How can a small helical protein grip a surface that mixes exposed hydrophobic side chains, charges of both signs and the backbone of a strand? That is the problem posed by this site on Darcynin 1, from Bacteroidota. None of the binders here has been made or assayed; structures and outcomes alike are computed.

Target sequence: MKKTYTILILYRATDLWLSLTREERADVFEKELAPLLNKFSKTLNVRLFDSEAFHAETSDFIIVETSELNDYYYFIEHLRDTSLFGKPYIVLNDIIMGLENGFKDFEENEA

Starting minibinder, 65 residues with two helices joined by a loop: HEETEEERRIRNKRESLEVELRSLEKQYAYYKENPGKGRGESTEEFLEFMEAVMKLLRAELAALQ

In silico complex, binder last:
């Protein structure tokens, strides 16, 4: 019954990110990203790919699943203000949004 | 003179906002032309969200000029 949205955030690593040590990268994730993930963990299911060696030539992505679209917007708003996007360590390539199970909801609503 | 850290931060923020806005404009146009009859409730909510966010993104971009 409750609608679930899936958002793909496509990005690539920058030369600044690639120049960091592993300890520096871990520090960025711990201080910048983890608090945001924790803040929204009740309403956003955020999936990250585990990669310590980003390749700047290929896009990576974050998958966000949620029924609360406003919380997704607050998440991306805060994310834009982190050093990930501010230095930048990553560059946004695209955002793709979709509605999960829309066909099933159609059948139920016609009843 | 190389680009300062602050100039780089502003440029990247503008670029990120532009990507997000362009992505939403494209998807909004698609859903406006393809509303889907049995999914009208879901599509309307989605469209309203996209409209609100596009307005916010446009305002933020204008503030960076």
């Amino acid at each position: 019954m409750k609608k679930t949205y899936t958002i793909l955030i496509l990005y690539r690593a920058t030369d600044l990110w690639l120049s960091l040590t592993r300890e520096e990268r871990a520090d960025v994730f711990e201080k910048e990203l983890a608090p945001l993930l924790n803040k929204f963990s009740k309403t956003l299911n955020v999936r990250l790919f585990d990669s310590e060696a980003f390749h700047a030539e290929t896009s990576d992505f974050i998958i966000v699943e949620t029924s609360e679209l406003n919380d997704y917007y607050y998440f991306i708003e805060h994310l834009r203000d982190t050093s990930l996007f501010g230095k930048p360590y990553i560059v946004l390539n695209d955002i793709i949004m979709g509605l999960e199970n829309g066909f099933k909801d159609f059948e139920e609503n016609e009843a | 003179h190389e680009e300062t850290e602050e100039e780089r931060r502003i440029r990247n923020k503008r670029e990120s906002l532009e990507v997000e806005l362009r992505s939403l404009e494209k998807q909004y146009a698609y859903y406006k032309e393809n509303p889907g009859k049995g999914r009208g409730e879901s599509t309307e909510e989605f469209l309203e969200f996209m409209e609100a966010v596009m307005k916010l993104l446009r305002a933020e971009l204008a503030a960076l000029q």

Each step alters the best design so far. Substitutions are always in the binder, and each contact is described from the binder residue to its partners on the target.

Glu20 forms a salt bridge with Arg80 and touches Leu92 and Ile95, Phe49 lies against Leu69, Tyr73 and Met97, and Val53 meets Tyr73. Is changing glutamate 20 to serine, phenylalanine 49 to histidine and valine 53 to proline a gain or a loss? Seemingly a loss of predicted binding, and no reliable pose emerges. The missing charge, a more polar ring and a proline inside a helix could each contribute.

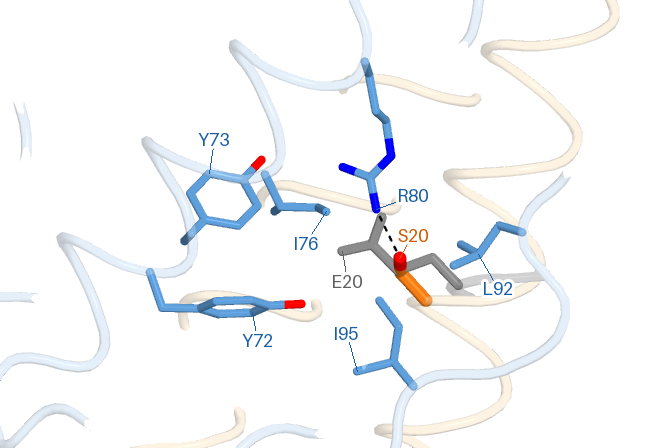
Glutamate 20 to serine, with the old side chain gray, the new one orange and target residues, including Arg80, Leu92 and Ile95, blue. These views use one predicted model apiece and draw its polar contacts as dashes; a bond that most other predictions lack is treated as absent in the text.

Asn12, in the first helix, rests on Pro88. What would you expect from asparagine 12 to aspartate? Expect much weaker binding. The binder cannot be placed with confidence; perhaps a negative charge sits poorly beside the target's backbone carbonyls there.

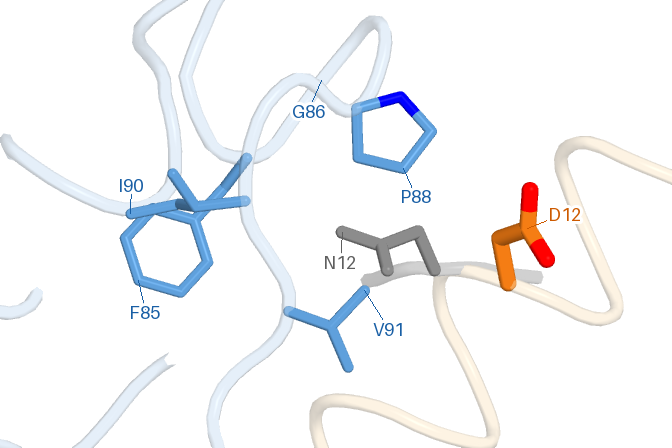
Asparagine 12 to aspartate, near target Phe85, Gly86 and Pro88.

Neighboring Lys13 pairs with Asp81. Is lysine 13 to arginine likely to gain or lose affinity? A gain is predicted, and the substitution is kept. Arg13 holds the salt bridge despite approaching the positive Arg80, possibly because its broad guanidinium group engages the carboxylate better.

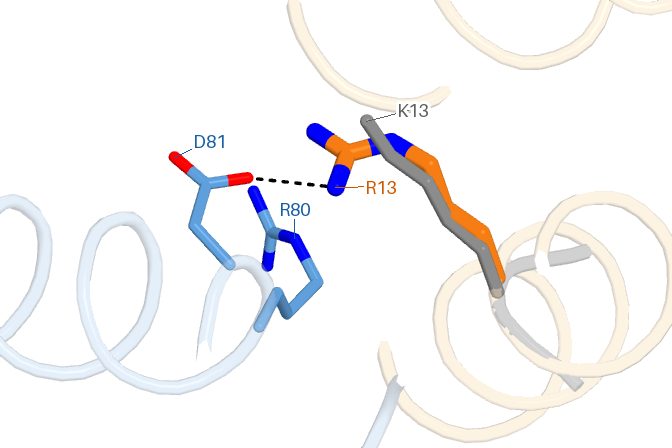
Lysine 13 to arginine, beside target Arg80 and Asp81.

Lys37, in the binder's loop, has no lasting partner. Does lysine 37 to arginine retain, exceed or fall short of the best design so far? Its predicted binding falls short. Arg37 finds no partner either. Elsewhere Arg8 leaves Pro88 and Glu60 nears the like-charged Glu77, but nothing local explains the decline.

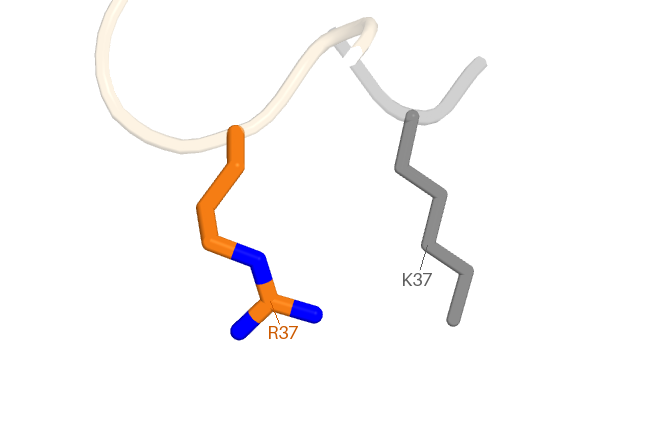
Lysine 37 to arginine, with the old binder overlaid on the new pose and no target residue nearby.

Glu20 now pairs with Arg80 and touches Ile95. If we introduce glutamate 20 to valine, should the binder improve? No, expect a steep decline, with no dependable pose. Valine cannot form the salt bridge and suits helices less well, either of which may matter.

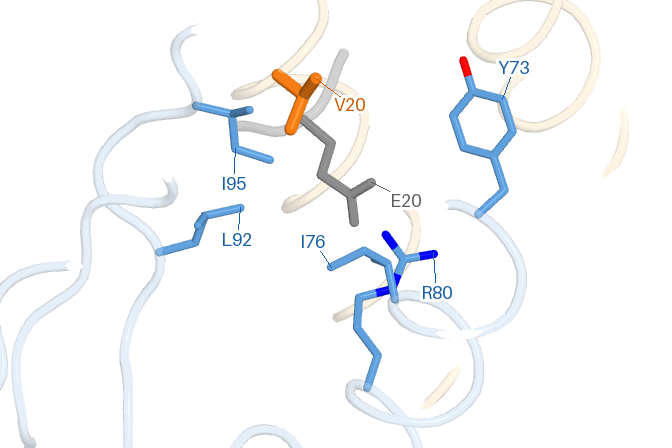
Glutamate 20 to valine, near target Arg80, Leu92 and Ile95.

Gln27, in the first helix, hydrogen-bonds to the backbone of Ile95 and Met97 and lies against Ile96 and Met97. Is glutamine 27 to arginine tolerated? No, computed affinity drops sharply. Arg27 keeps only Ile96, while Tyr31 loses its bond to Met97 and Glu60 its bridge to Arg80. An amide both donates and accepts hydrogen bonds, which probably matches this strand as arginine's donor-only side chain cannot.

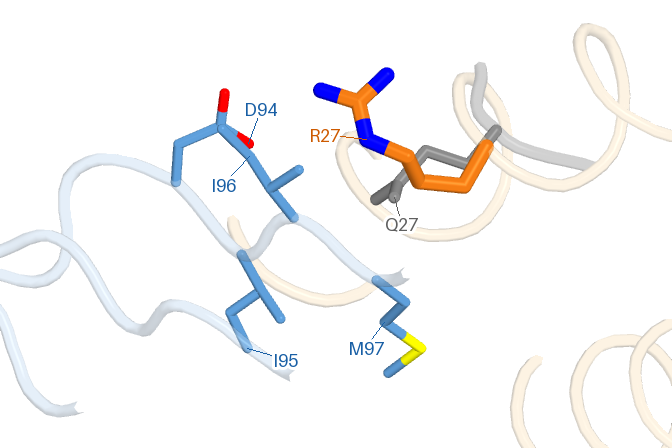
Glutamine 27 to arginine, along target Ile95, Ile96 and Met97.

Ser42, in the loop, leans on Lys3. Is serine 42 to glycine a gain or a loss? A predicted loss. Gly42 only grazes Lys3, Tyr5 and Leu99, and added loop flexibility may outweigh new contacts elsewhere, such as Arg13 pairing with Glu77.

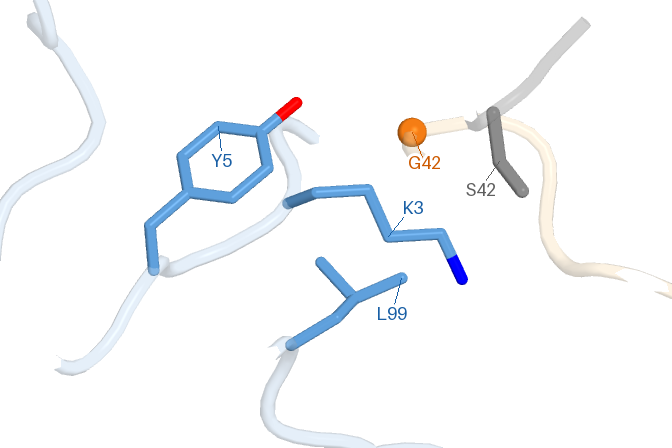
Serine 42 to glycine, near target Lys3, Tyr5 and Leu99.

Tyr31 bonds to the Met97 backbone, Phe49 covers Leu69, Tyr73 and Met97, and Leu56 meets Tyr73. What would you expect from tyrosine 31 to alanine, phenylalanine 49 to histidine and leucine 56 to tyrosine? Expect far weaker binding, and no trustworthy pose. Removing a hydrogen bond while making the hydrophobic face more polar is a plausible cause, though the effects cannot be separated.

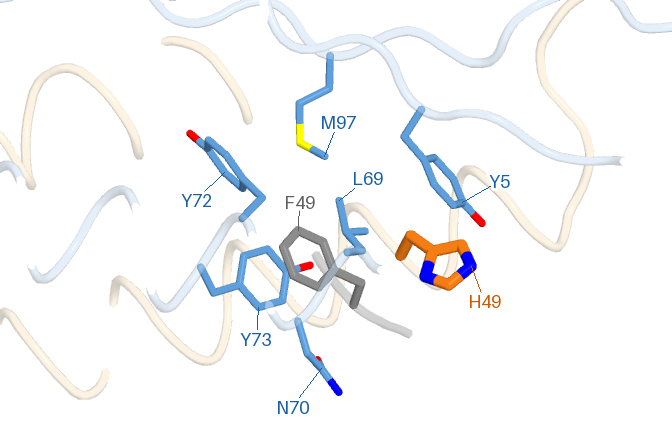
Phenylalanine 49 to histidine, among target Leu69, Tyr73 and Met97.

Arg13 pairs with Asp81, Ser16 touches Phe85, and Phe49 covers that same hydrophobic patch. Are arginine 13 to phenylalanine, serine 16 to glycine and phenylalanine 49 to valine likely to gain or lose affinity? Likely neither: predicted affinity holds, and the set is not adopted. Phe13 lies along Glu77, Arg80 and Asp81, Gly16 makes scant contact, and Val49 meets Tyr5 and Leu69. New packing may offset what is given up.

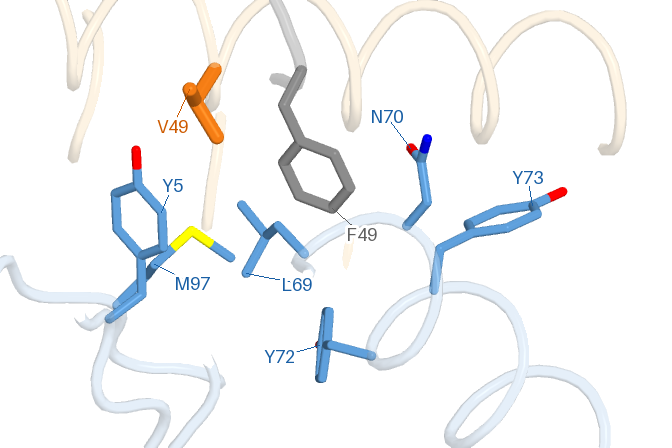
Phenylalanine 49 to valine, near target Tyr5, Leu69 and Tyr73.

Along the first helix, Arg13 bridges to Asp81, Leu17 touches Arg80 and Leu24 touches Met97. Do arginine 13 to glutamate, leucine 17 to lysine and leucine 24 to phenylalanine match, exceed or fall short of the best design so far? They fall short in modelled binding. Glu13 loses the bridge, Lys17 lies against Arg80, Phe24 reaches Ile95 and Met97, and Glu60 parts from Arg80. Mismatched charges could outweigh the ring's extra packing.

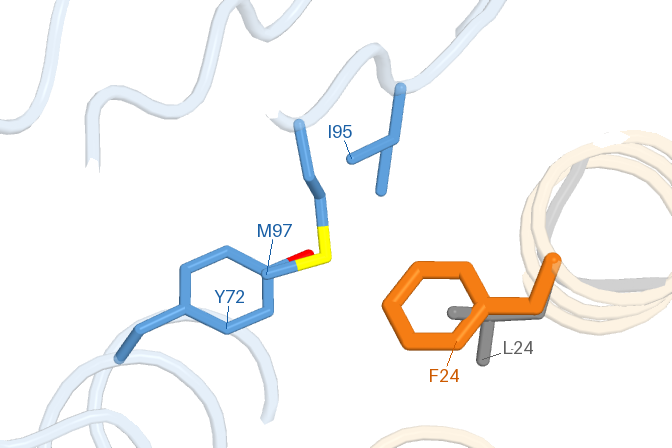
Leucine 24 to phenylalanine, beside target Tyr72, Ile95 and Met97.

Val19 sits on Leu92 and Asn93, Phe46 on Tyr5, Leu69, Met97 and Leu99, and Val53 on Tyr73. Should valine 19 to tyrosine, phenylalanine 46 to tryptophan and valine 53 to methionine improve the binder? No, expect a large decline. The pose becomes uncertain, perhaps because three larger side chains crowd the interface.

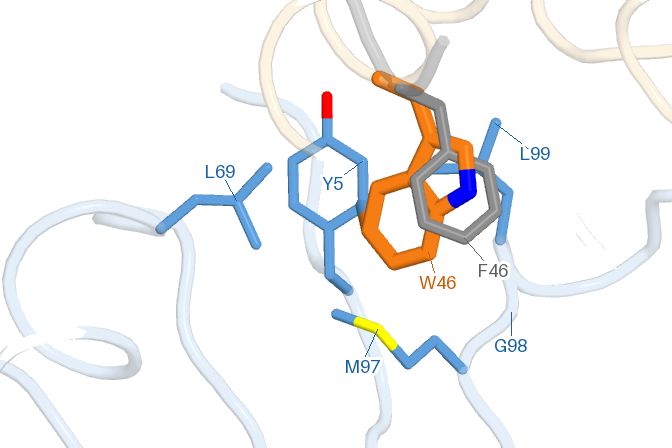
Phenylalanine 46 to tryptophan, among target Tyr5, Leu69, Met97 and Leu99.

Asn12 still rests on Pro88. Is asparagine 12 to valine tolerated without cost? No, predicted affinity is lost. Val12 keeps that contact, but Arg8 leaves Pro88, Arg9 leaves Gly86 and Phe46 leaves Leu69. Branching so near the backbone may disturb how the helix sits.

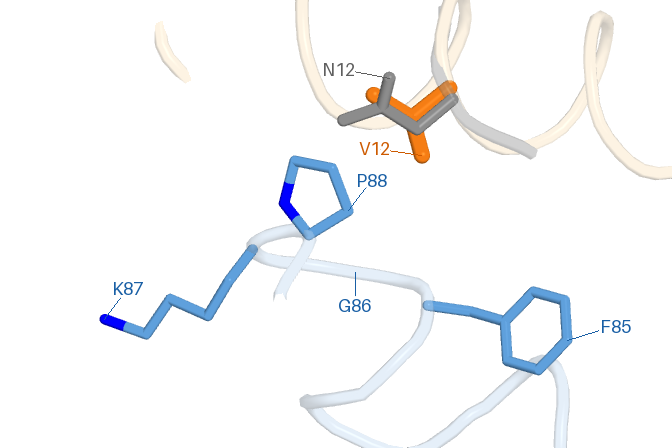
Asparagine 12 to valine, near target Gly86, Lys87 and Pro88.

At the same contact with Pro88, what would you expect from asparagine 12 to alanine? Expect stronger binding; this substitution is carried forward. Ala12 still touches Pro88, so the contacts offer no explanation. Uncharged unlike aspartate, unbranched unlike valine, and more helix-favoring than asparagine, alanine may simply fit with less strain.

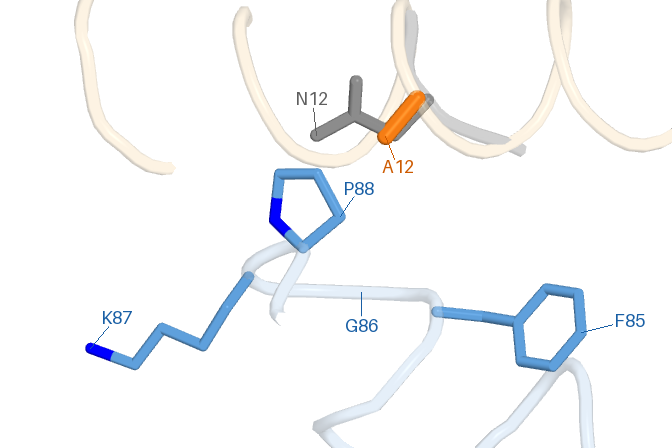
Asparagine 12 to alanine, near target Gly86, Lys87 and Pro88.

Leu24 touches Met97, Lys26 has no steady partner, and Phe46 contacts Tyr5, Leu69, Met97 and Gly98. Are leucine 24 to phenylalanine, lysine 26 to arginine and phenylalanine 46 to leucine likely to gain or lose affinity? A gain is predicted, and all three are kept. Phe24 stays on Met97, Arg26 forms a salt bridge with Asp94, and Leu46 holds Tyr5 and Met97. Both the new charge pair and the repacking may help, but neither is isolated.

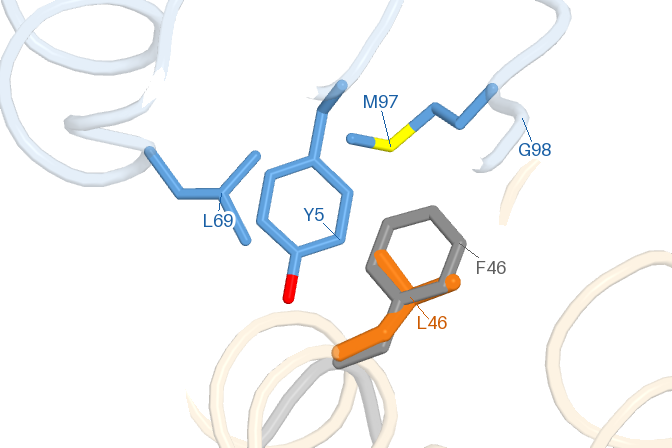
Phenylalanine 46 to leucine, beside target Tyr5, Leu69 and Met97.

Ser16 touches Phe85, while in the second helix Met50 meets Met97 and Leu56 meets Tyr73. Do serine 16 to tryptophan, methionine 50 to tyrosine and leucine 56 to tryptophan match, exceed or fall short of the best design so far? Predicted binding falls far short. Trp16 spreads over Ile76, Leu79, Arg80, Phe85 and Leu92, Tyr50 keeps Met97, and Trp56 adds Glu77. Yet Glu20 leaves Leu92 and Tyr31 loses its bond to Met97, suggesting that the bulk displaces useful contacts.

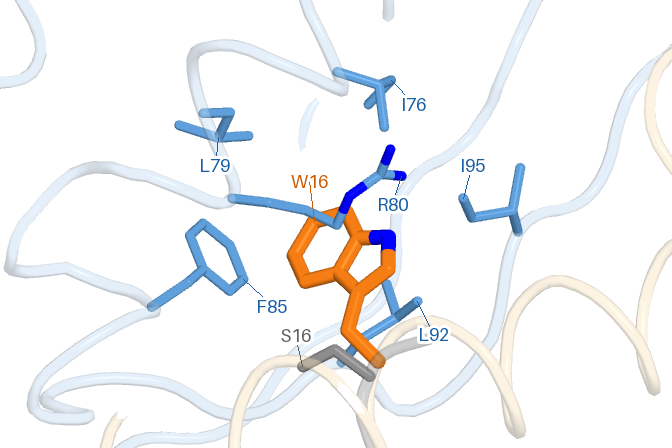
Serine 16 to tryptophan, among target Ile76, Arg80, Phe85 and Leu92.

In the loop, Lys37 and Gly40 lack steady partners and Thr43 brushes Leu99. Should lysine 37 to arginine, glycine 40 to serine and threonine 43 to glutamate improve the binder? No, expect no meaningful change; the set is left behind. Arg37 reaches Phe106, while Ser40 and Glu43 only skim Leu99, probably too peripherally to matter.

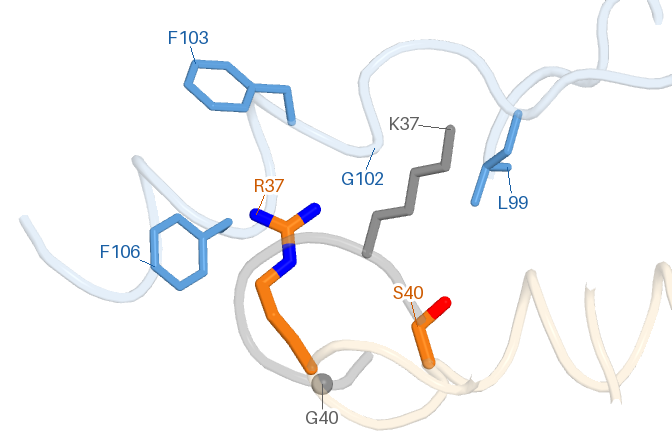
Lysine 37 to arginine and glycine 40 to serine near target Leu99 and Phe106, with the old binder overlaid on the new pose.

Lys37 thus remains without a partner. Is lysine 37 to arginine alone tolerated in the present design? Yes, with predicted affinity about unchanged, though it is not adopted. Arg37 makes no lasting contact, and its earlier penalty may have depended on the surrounding sequence.

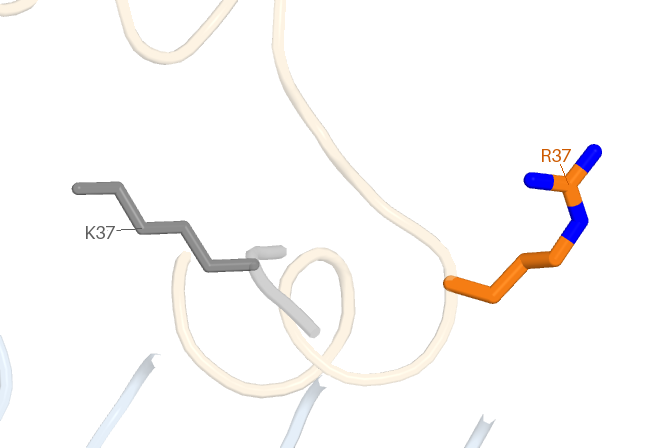
Lysine 37 to arginine, with the old binder superimposed on the new pose and no target residue in range.

Glu20 pairs with Arg80 and lies on Leu92 and Ile95. Is glutamate 20 to isoleucine a gain or a loss? A large predicted loss. Ile20 preserves both hydrophobic contacts but not the salt bridge. Together with the valine and serine variants, this points to the charge as what matters here.

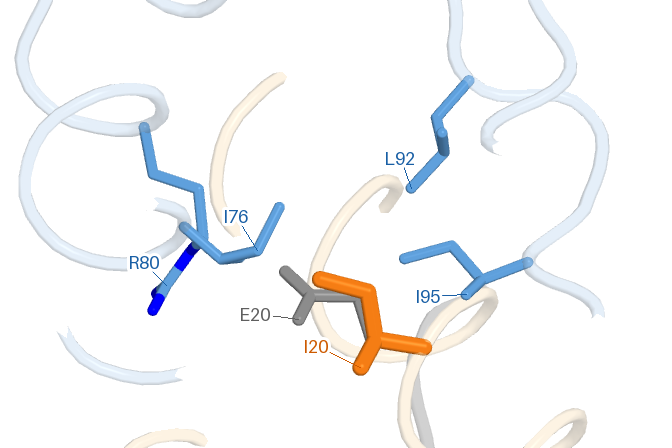
Glutamate 20 to isoleucine, near target Arg80, Leu92 and Ile95.

The best design overall, predicted to bind far better than the start, combines asparagine 12 to alanine, lysine 13 to arginine, leucine 24 to phenylalanine, lysine 26 to arginine and phenylalanine 46 to leucine.

Final sequence: HEETEEERRIRARRESLEVELRSFERQYAYYKENPGKGRGESTEELLEFMEAVMKLLRAELAALQ

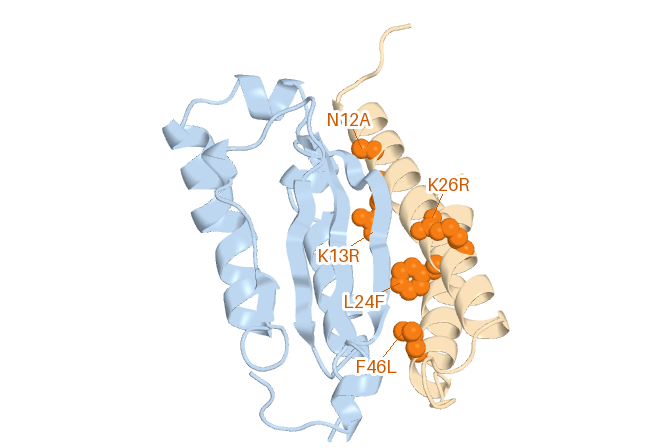
The final complex, with the target pale blue, the binder pale orange and side chains that differ from the start as orange spheres.

The predictions favor a binder that answers this target's charges: Glu20 above all, along with Glu60, for Arg80, then Arg13 for Asp81 and, less certainly, Arg26 for Asp94. They favor hydrogen bonds from Ser23, Gln27 and Tyr31 to the strand backbone at Ile95 and Met97, a small neutral alanine at position 12 against Pro88, and serine over glycine at loop position 42. Hydrophobic side chains at binder positions 24, 46, 49, 50, 53 and 56 cover the target's patch around Met97 and Tyr73. The predictions disfavor removing the charge at 20, arginine at 27, and aspartate or valine at 12, as well as combinations that make the hydrophobic face more polar or load the interface with several bulkier residues at once.